User: What is the target, and where is the site?

Model: It is RelE, the toxin of a bacterial addiction module. The site spans its N-terminal strand and the neighboring helices.

User: Here is the target: MTYEIRYHPEVYADLKSLDKGVRSRVLKKIGQLAEKPLLGKPLGNKAGLDLTGYRKLYVDKRRIRIVYTVEDKLLCVMVVAVGKRENLKIYKIAGQRAGLDG

And the starting minibinder: MSKKKEKKYKKIFKEFKKIYKKVIKKGGLFEIYYDKKLQKKIDKLFKKVGAKSLDERFDYVDDMNKAGLLDNDQINFMLNLLVVHAMNNQ

Predicted complex (target, then binder):
Amino acid sequence: MTYEIRYHPEVYADLKSLDKGVRSRVLKKIGQLAEKPLLGKPLGNKAGLDLTGYRKLYVDKRRIRIVYTVEDKLLCVMVVAVGKRENLKIYKIAGQRAGLDG
Amino acid sequence: MSKKKEKKYKKIFKEFKKIYKKVIKKGGLFEIYYDKKLQKKIDKLFKKVGAKSLDERFDYVDDMNKAGLLDNDQINFMLNLLVVHAMNNQ
């Protein structure tokens, strides 16, 4: 079963900020989600946020995280954030974009 | 970006929009991942704007976006084309 990959609007800037070789590897890993939407590890409580329902993929020797969620009813993967972990910063960014920040 | 370059990019982007419309009518972006003829057509369009490598293709998308020529759906479509290229090329 094939999923359509969609992106939060701010993910474009995330991708732009990556070094060229890293960006290529990130895009390739994202592409795997079309056939394997559950490839990433499920998230829970991170950075003081309940990120249940979101998942993460590792890229670049675990330096880069792709945070995404799966909408099974729509056959869609939504990429929410891409970036370095940086002391849980990526999860705070993902929470903000998902409207979970308080 | 120069006005001459912008006119060329915009002209070729009209062809990308035609592909987008056809793909959406078939039920979504799935065809760009599996239809090899479509992928070759997309590759030829990128080459017409001088964008052979993945980074050059990203630069084309970036230039179009900086110029205000892409909406969010169009950015989403173009990113999926870059993903397909990355999957198919090592």

How do they meet?

Model: Binder helix 2 lies by target T2 and E4, helix 4 faces target Y12, K16 and R23, and helix 5 runs past target I5, Y7 and L27. All structures and binding effects here are computed, not measured in a laboratory. Each candidate is compared with the reference, the best design up to that point.

User: What does Y34Q do?

Model: The predicted effect is neutral. In helix 2, glutamine keeps the hydrogen bond to target T2 but gives up the ring's contact with it and the bond to target E35, so those look dispensable. The starting design remains the reference.

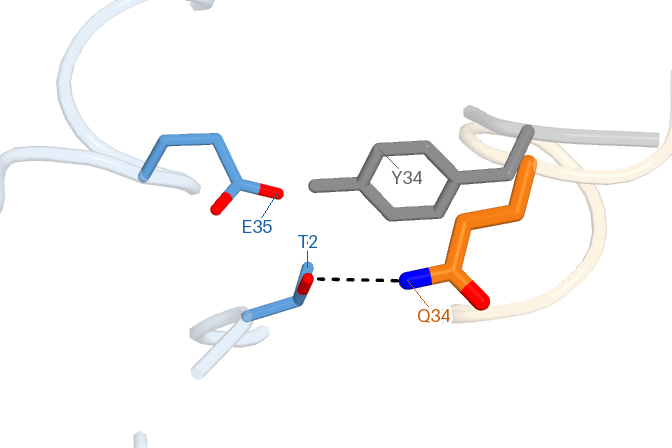
Y34Q beside target T2 and E35, with the old side chain gray, the new one orange and target residues blue. Only one of the repeated predictions is pictured each time, with dashes for its possible hydrogen bonds; the text counts only contacts that most of the models share.

User: And N80F?

Model: It scores below the reference and is dropped. This helix 5 asparagine hydrogen-bonds to the backbone of target I5, which phenylalanine's side chain cannot do. The ring finds no lasting partner, and binder L29 loses target E4.

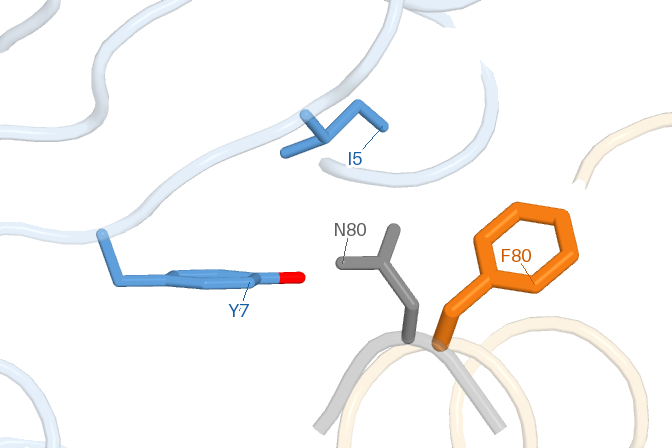
N80F with target I5 and Y7.

User: What about A86Y?

Model: It scores level with the reference and is not kept. Alanine in helix 5 touches target L27 and K28, tyrosine only K28. Helix 2 gains some contacts and loses others, which may balance out.

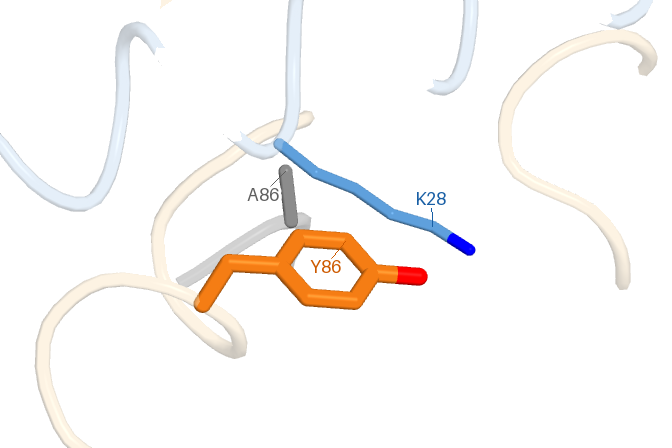
A86Y near target K28, with the old binder laid onto the new pose.

User: V61A?

Model: It is predicted to be tolerated, without gain, so valine stays. Either side chain only grazes target Y12 from helix 4, suggesting there is little to lose.

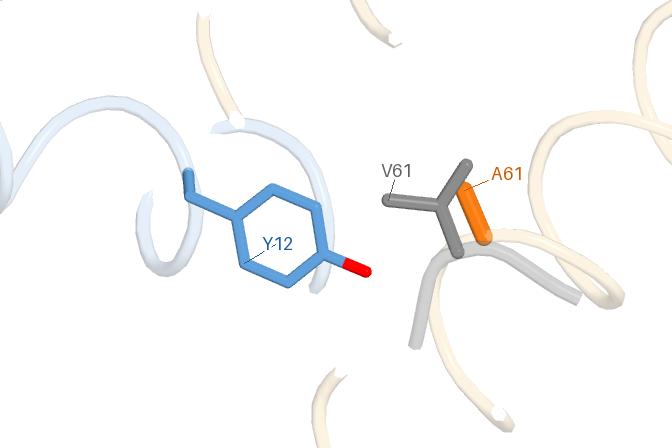
V61A beside target Y12.

User: What happens with N65V+N76T+L79I?

Model: This candidate scores above the reference and replaces it. Binder V65 rests against target Y12, which asparagine only brushed. T76 trades contact with target R6 and a bond to the Y7 backbone for packing against Y7. I79 adds target Y12 to leucine's partners, Y7 and L15. Binder N80 also gains packing and a hydrogen bond with Y7. Compact, branched side chains seem to suit these tyrosines, though no edit can be credited alone.

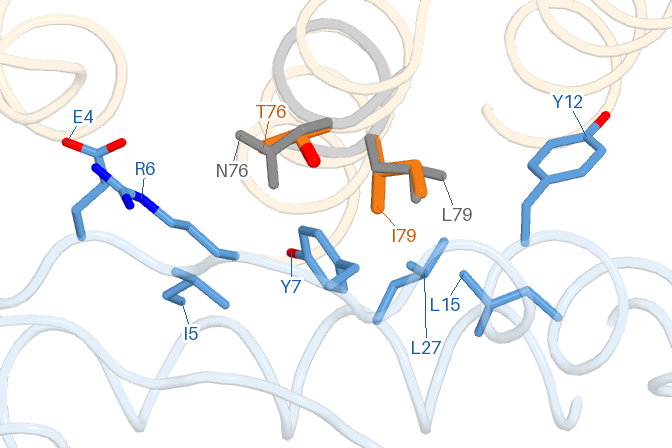
L79I and N76T among target I5, R6, Y7, Y12 and L15.

User: Y33W?

Model: The calculation shows no clear preference, and tyrosine stays. The larger ring in helix 2 reaches target I5 and G31 as well as A34, yet the extra contact brings no predicted benefit.

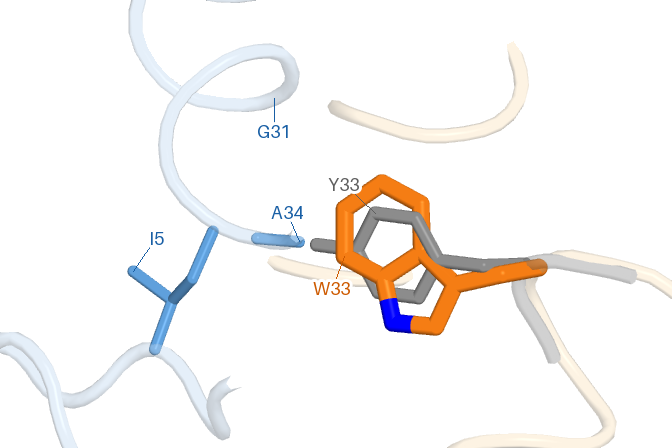
Y33W with target I5, G31 and A34.

User: How about D55E+D62Y+V83Y?

Model: It is predicted to be severely damaging and is discarded. The placement of the binder becomes too uncertain to read new contacts. In the reference, binder D55 and D62 form salt bridges with target R23 and K16, and V83 meets target L27. Lost charge pairing or crowding could be responsible.

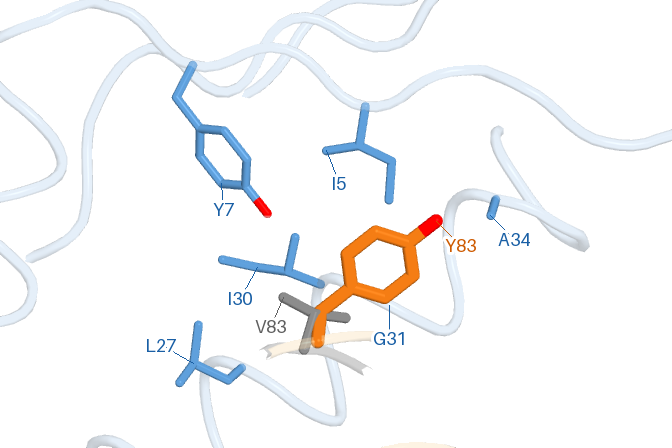
V83Y among target I5, Y7, L27, I30, G31 and A34.

User: N80I?

Model: It scores far below the reference, so asparagine stays. Isoleucine only skims target I5 and Y7, and its hydrocarbon side chain cannot replace the amide's hydrogen bonds to them.

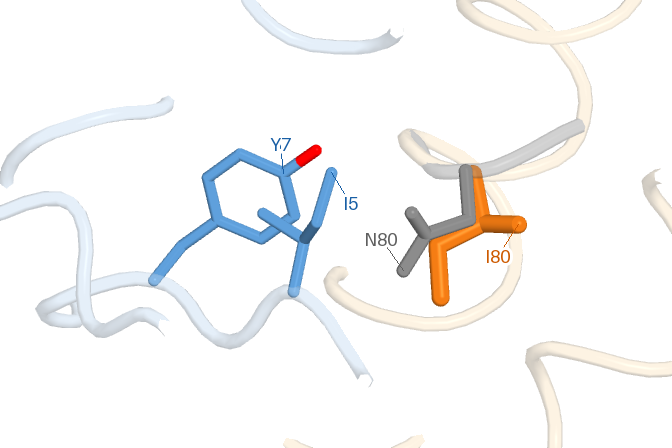
N80I beside target I5 and Y7.

User: And N80F on the present reference?

Model: The calculation strongly disfavors it, and it is dropped. The ring forms no stable contact, and binder L29, Y34 and N72 lose target E4, T2 and P9, respectively. The cost may be greater now because asparagine also engages target Y7.

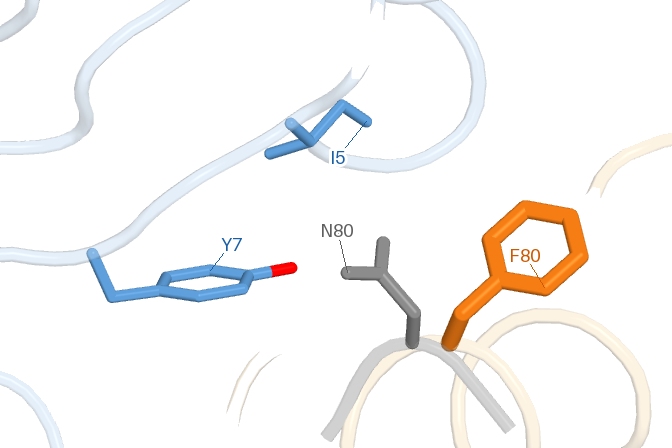
N80F near target I5 and Y7.

User: What does F30A do?

Model: The predicted effect is positive, and this becomes the reference. Alanine keeps target T2 but lets go of Y3, and binder Y34 loses its bond to target E35. In exchange, binder L29 makes a backbone hydrogen bond with target E4, binder Y33 reaches target I5, and binder V83 reaches target I30. Removing the ring probably lets helix 2 settle against the strand.

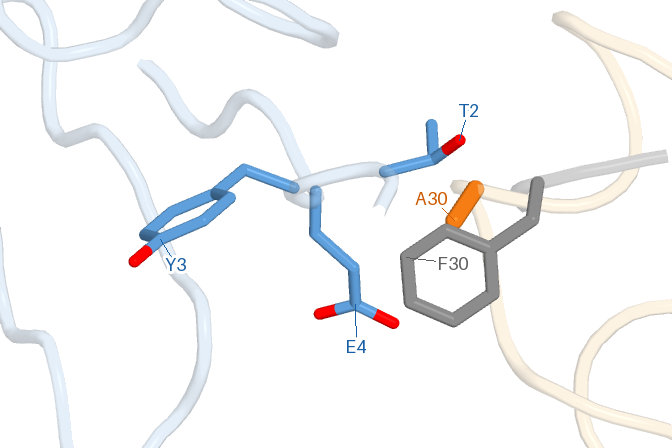
F30A with target T2, Y3 and E4.

User: A30G+L82I+A86L?

Model: This candidate scores far below the reference and is set aside. Binder G30 retains only a faint touch on target T2, I82 is as marginal to target L27 as leucine was, and L86 keeps alanine's partners, target L27 and K28. Binder N80 loses its bond to target Y7. Glycine may loosen helix 2, but the edits cannot be separated.

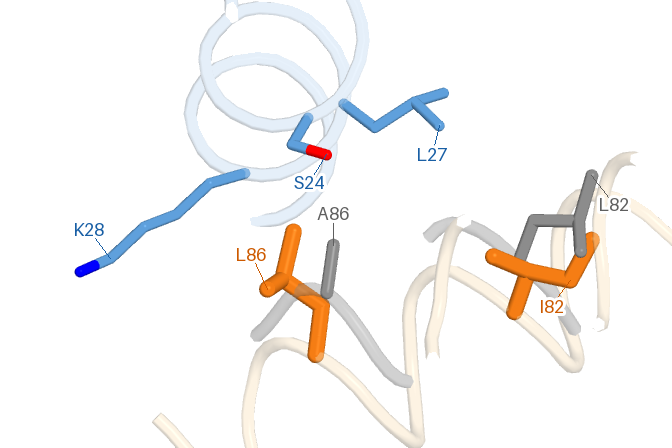
A86L and L82I beside target S24, L27 and K28.

User: What about Y34T+D62N+N80V?

Model: The predicted effect is strongly negative, so none is kept. Binder T34 hardly reaches target T2. N62 still hydrogen-bonds to target Y12 but, being neutral, loses the salt bridge to K16. V80 forfeits the bonds to target I5 and Y7, which could be enough, judging by N80I.

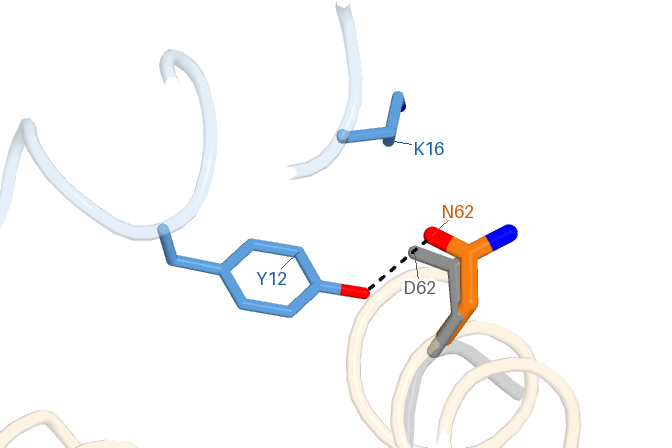
D62N with target Y12 and K16.

User: Y33F+N80E+L82F?

Model: It is disfavored by the calculation, and the reference stands. Binder F33 loses tyrosine's hold on target I5 and A34, while F82 gains firmer contact with target L27. E80 bonds to target Y7 but not to the I5 backbone. The losses apparently outweigh the gains.

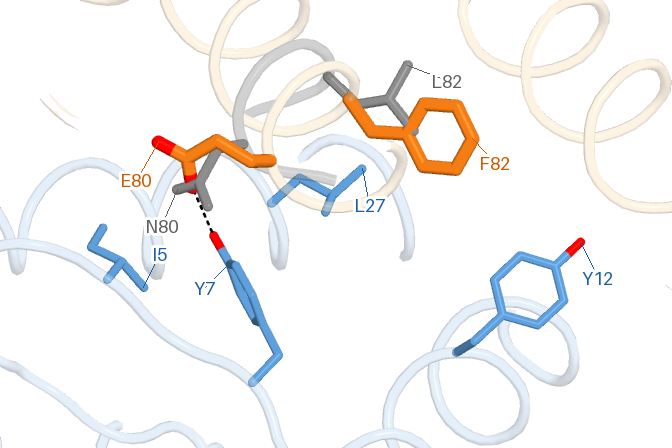
N80E and L82F among target I5, Y7, Y12 and L27.

User: And N80D?

Model: It is predicted to be highly damaging and is not adopted. Aspartate is about asparagine's size, but it is charged and cannot donate a hydrogen bond. The bonds to target I5 and Y7 vanish, and binder L29 and Y33 lose their strand contacts. Shape alone seems insufficient here.

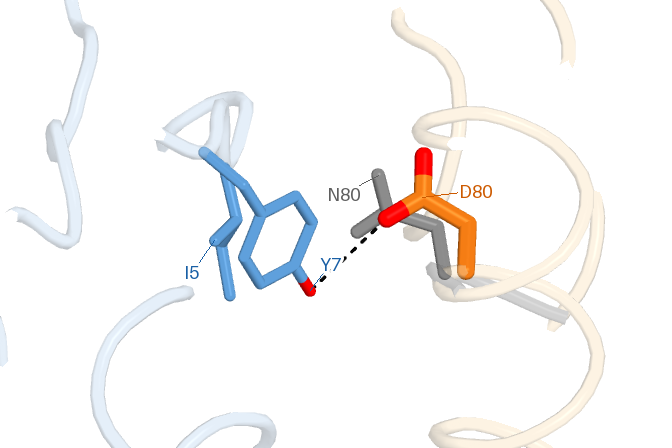
N80D beside target I5 and Y7.

User: D73Q?

Model: The prediction is essentially unchanged, so aspartate stays. Its starting salt bridge with target R6 is already absent in the reference, and neither side chain engages the target consistently from this spot in helix 5.

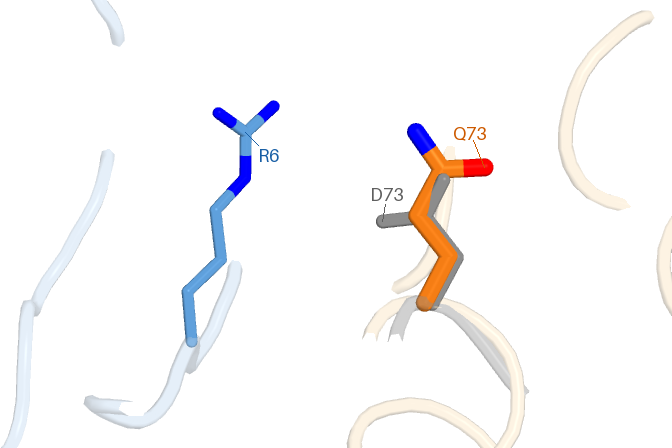
D73Q near target R6.

User: How does G28S+L54Y+N80R fare?

Model: It falls far below the reference in the calculation and is dropped. In a binder loop, S28 loses glycine's slight touch on target E4. Binder Y54 keeps target S24 but loses L27. R80 bonds to the target I5 backbone and forms a salt bridge with E4, yet loses Y7, as does binder T76. The new charge pair does not rescue this combination.

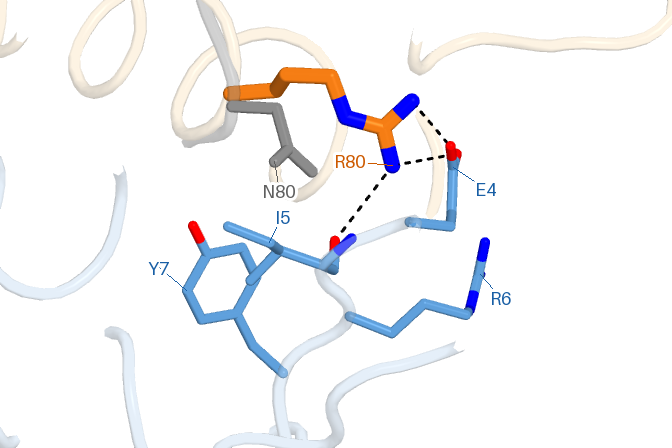
N80R with target E4, I5, R6 and Y7.

User: F58Y+V61W+N72R?

Model: The calculation heavily disfavors it, and the reference is retained. Binder Y58 keeps target Y12, L15, K16 and R23 and adds backbone hydrogen bonds to Y12 and K16. W61 still only grazes target Y12, and R72 still meets target P9. Binder D62 and I75 lose their packing against Y12, hinting at crowding, but the contacts do not fully explain so large a drop.

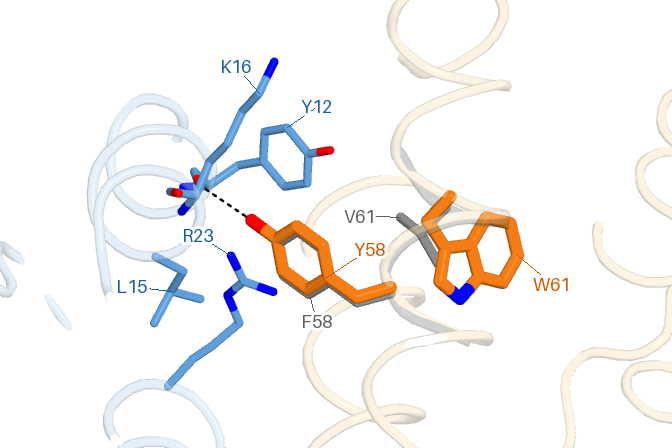
F58Y and V61W among target Y12, L15, K16 and R23.

User: Which design comes out best overall?

Model: The one carrying F30A+N65V+N76T+L79I, which scores far above the start and has a confidently predicted interface: MSKKKEKKYKKIFKEFKKIYKKVIKKGGLAEIYYDKKLQKKIDKLFKKVGAKSLDERFDYVDDMVKAGLLDNDQITFMINLLVVHAMNNQ

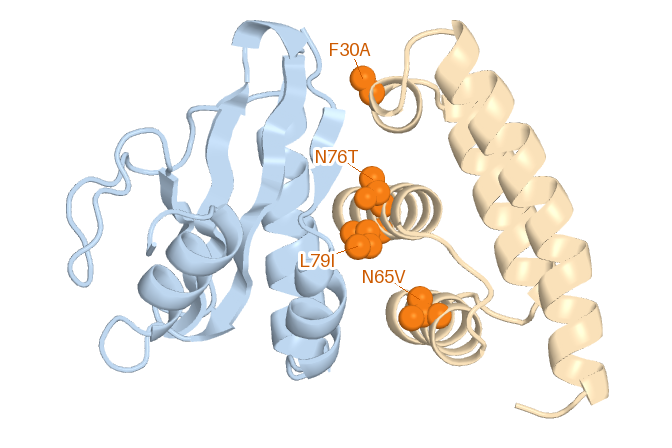
The final complex, with the target pale blue, the binder pale orange and side chains that differ from the start as orange spheres.

User: So what does this target want from a binder?

Model: The predictions most clearly favor asparagine at binder position 80, bonding to both the target I5 backbone and Y7. Phenylalanine, isoleucine and aspartate each score lower alone, and no combination replacing it recovers both bonds. They also favor a small alanine at binder 30, and the branched set V65, T76 and I79 around target Y7 and Y12.

The modelled interface further rests on binder F58 against target Y12 and L15, acidic D55 and D62 opposite target R23 and K16, and nonpolar L54 and V83 against target L27. These change only in combinations, so their individual importance is uncertain. Binder positions 33, 34, 61, 73 and 86 each tolerate a substitution without gain.

The predictions argue against replacing N80 or keeping phenylalanine at 30 and, more tentatively, against glycine at 30, removing the charge at 62 or adding bulk around target Y12.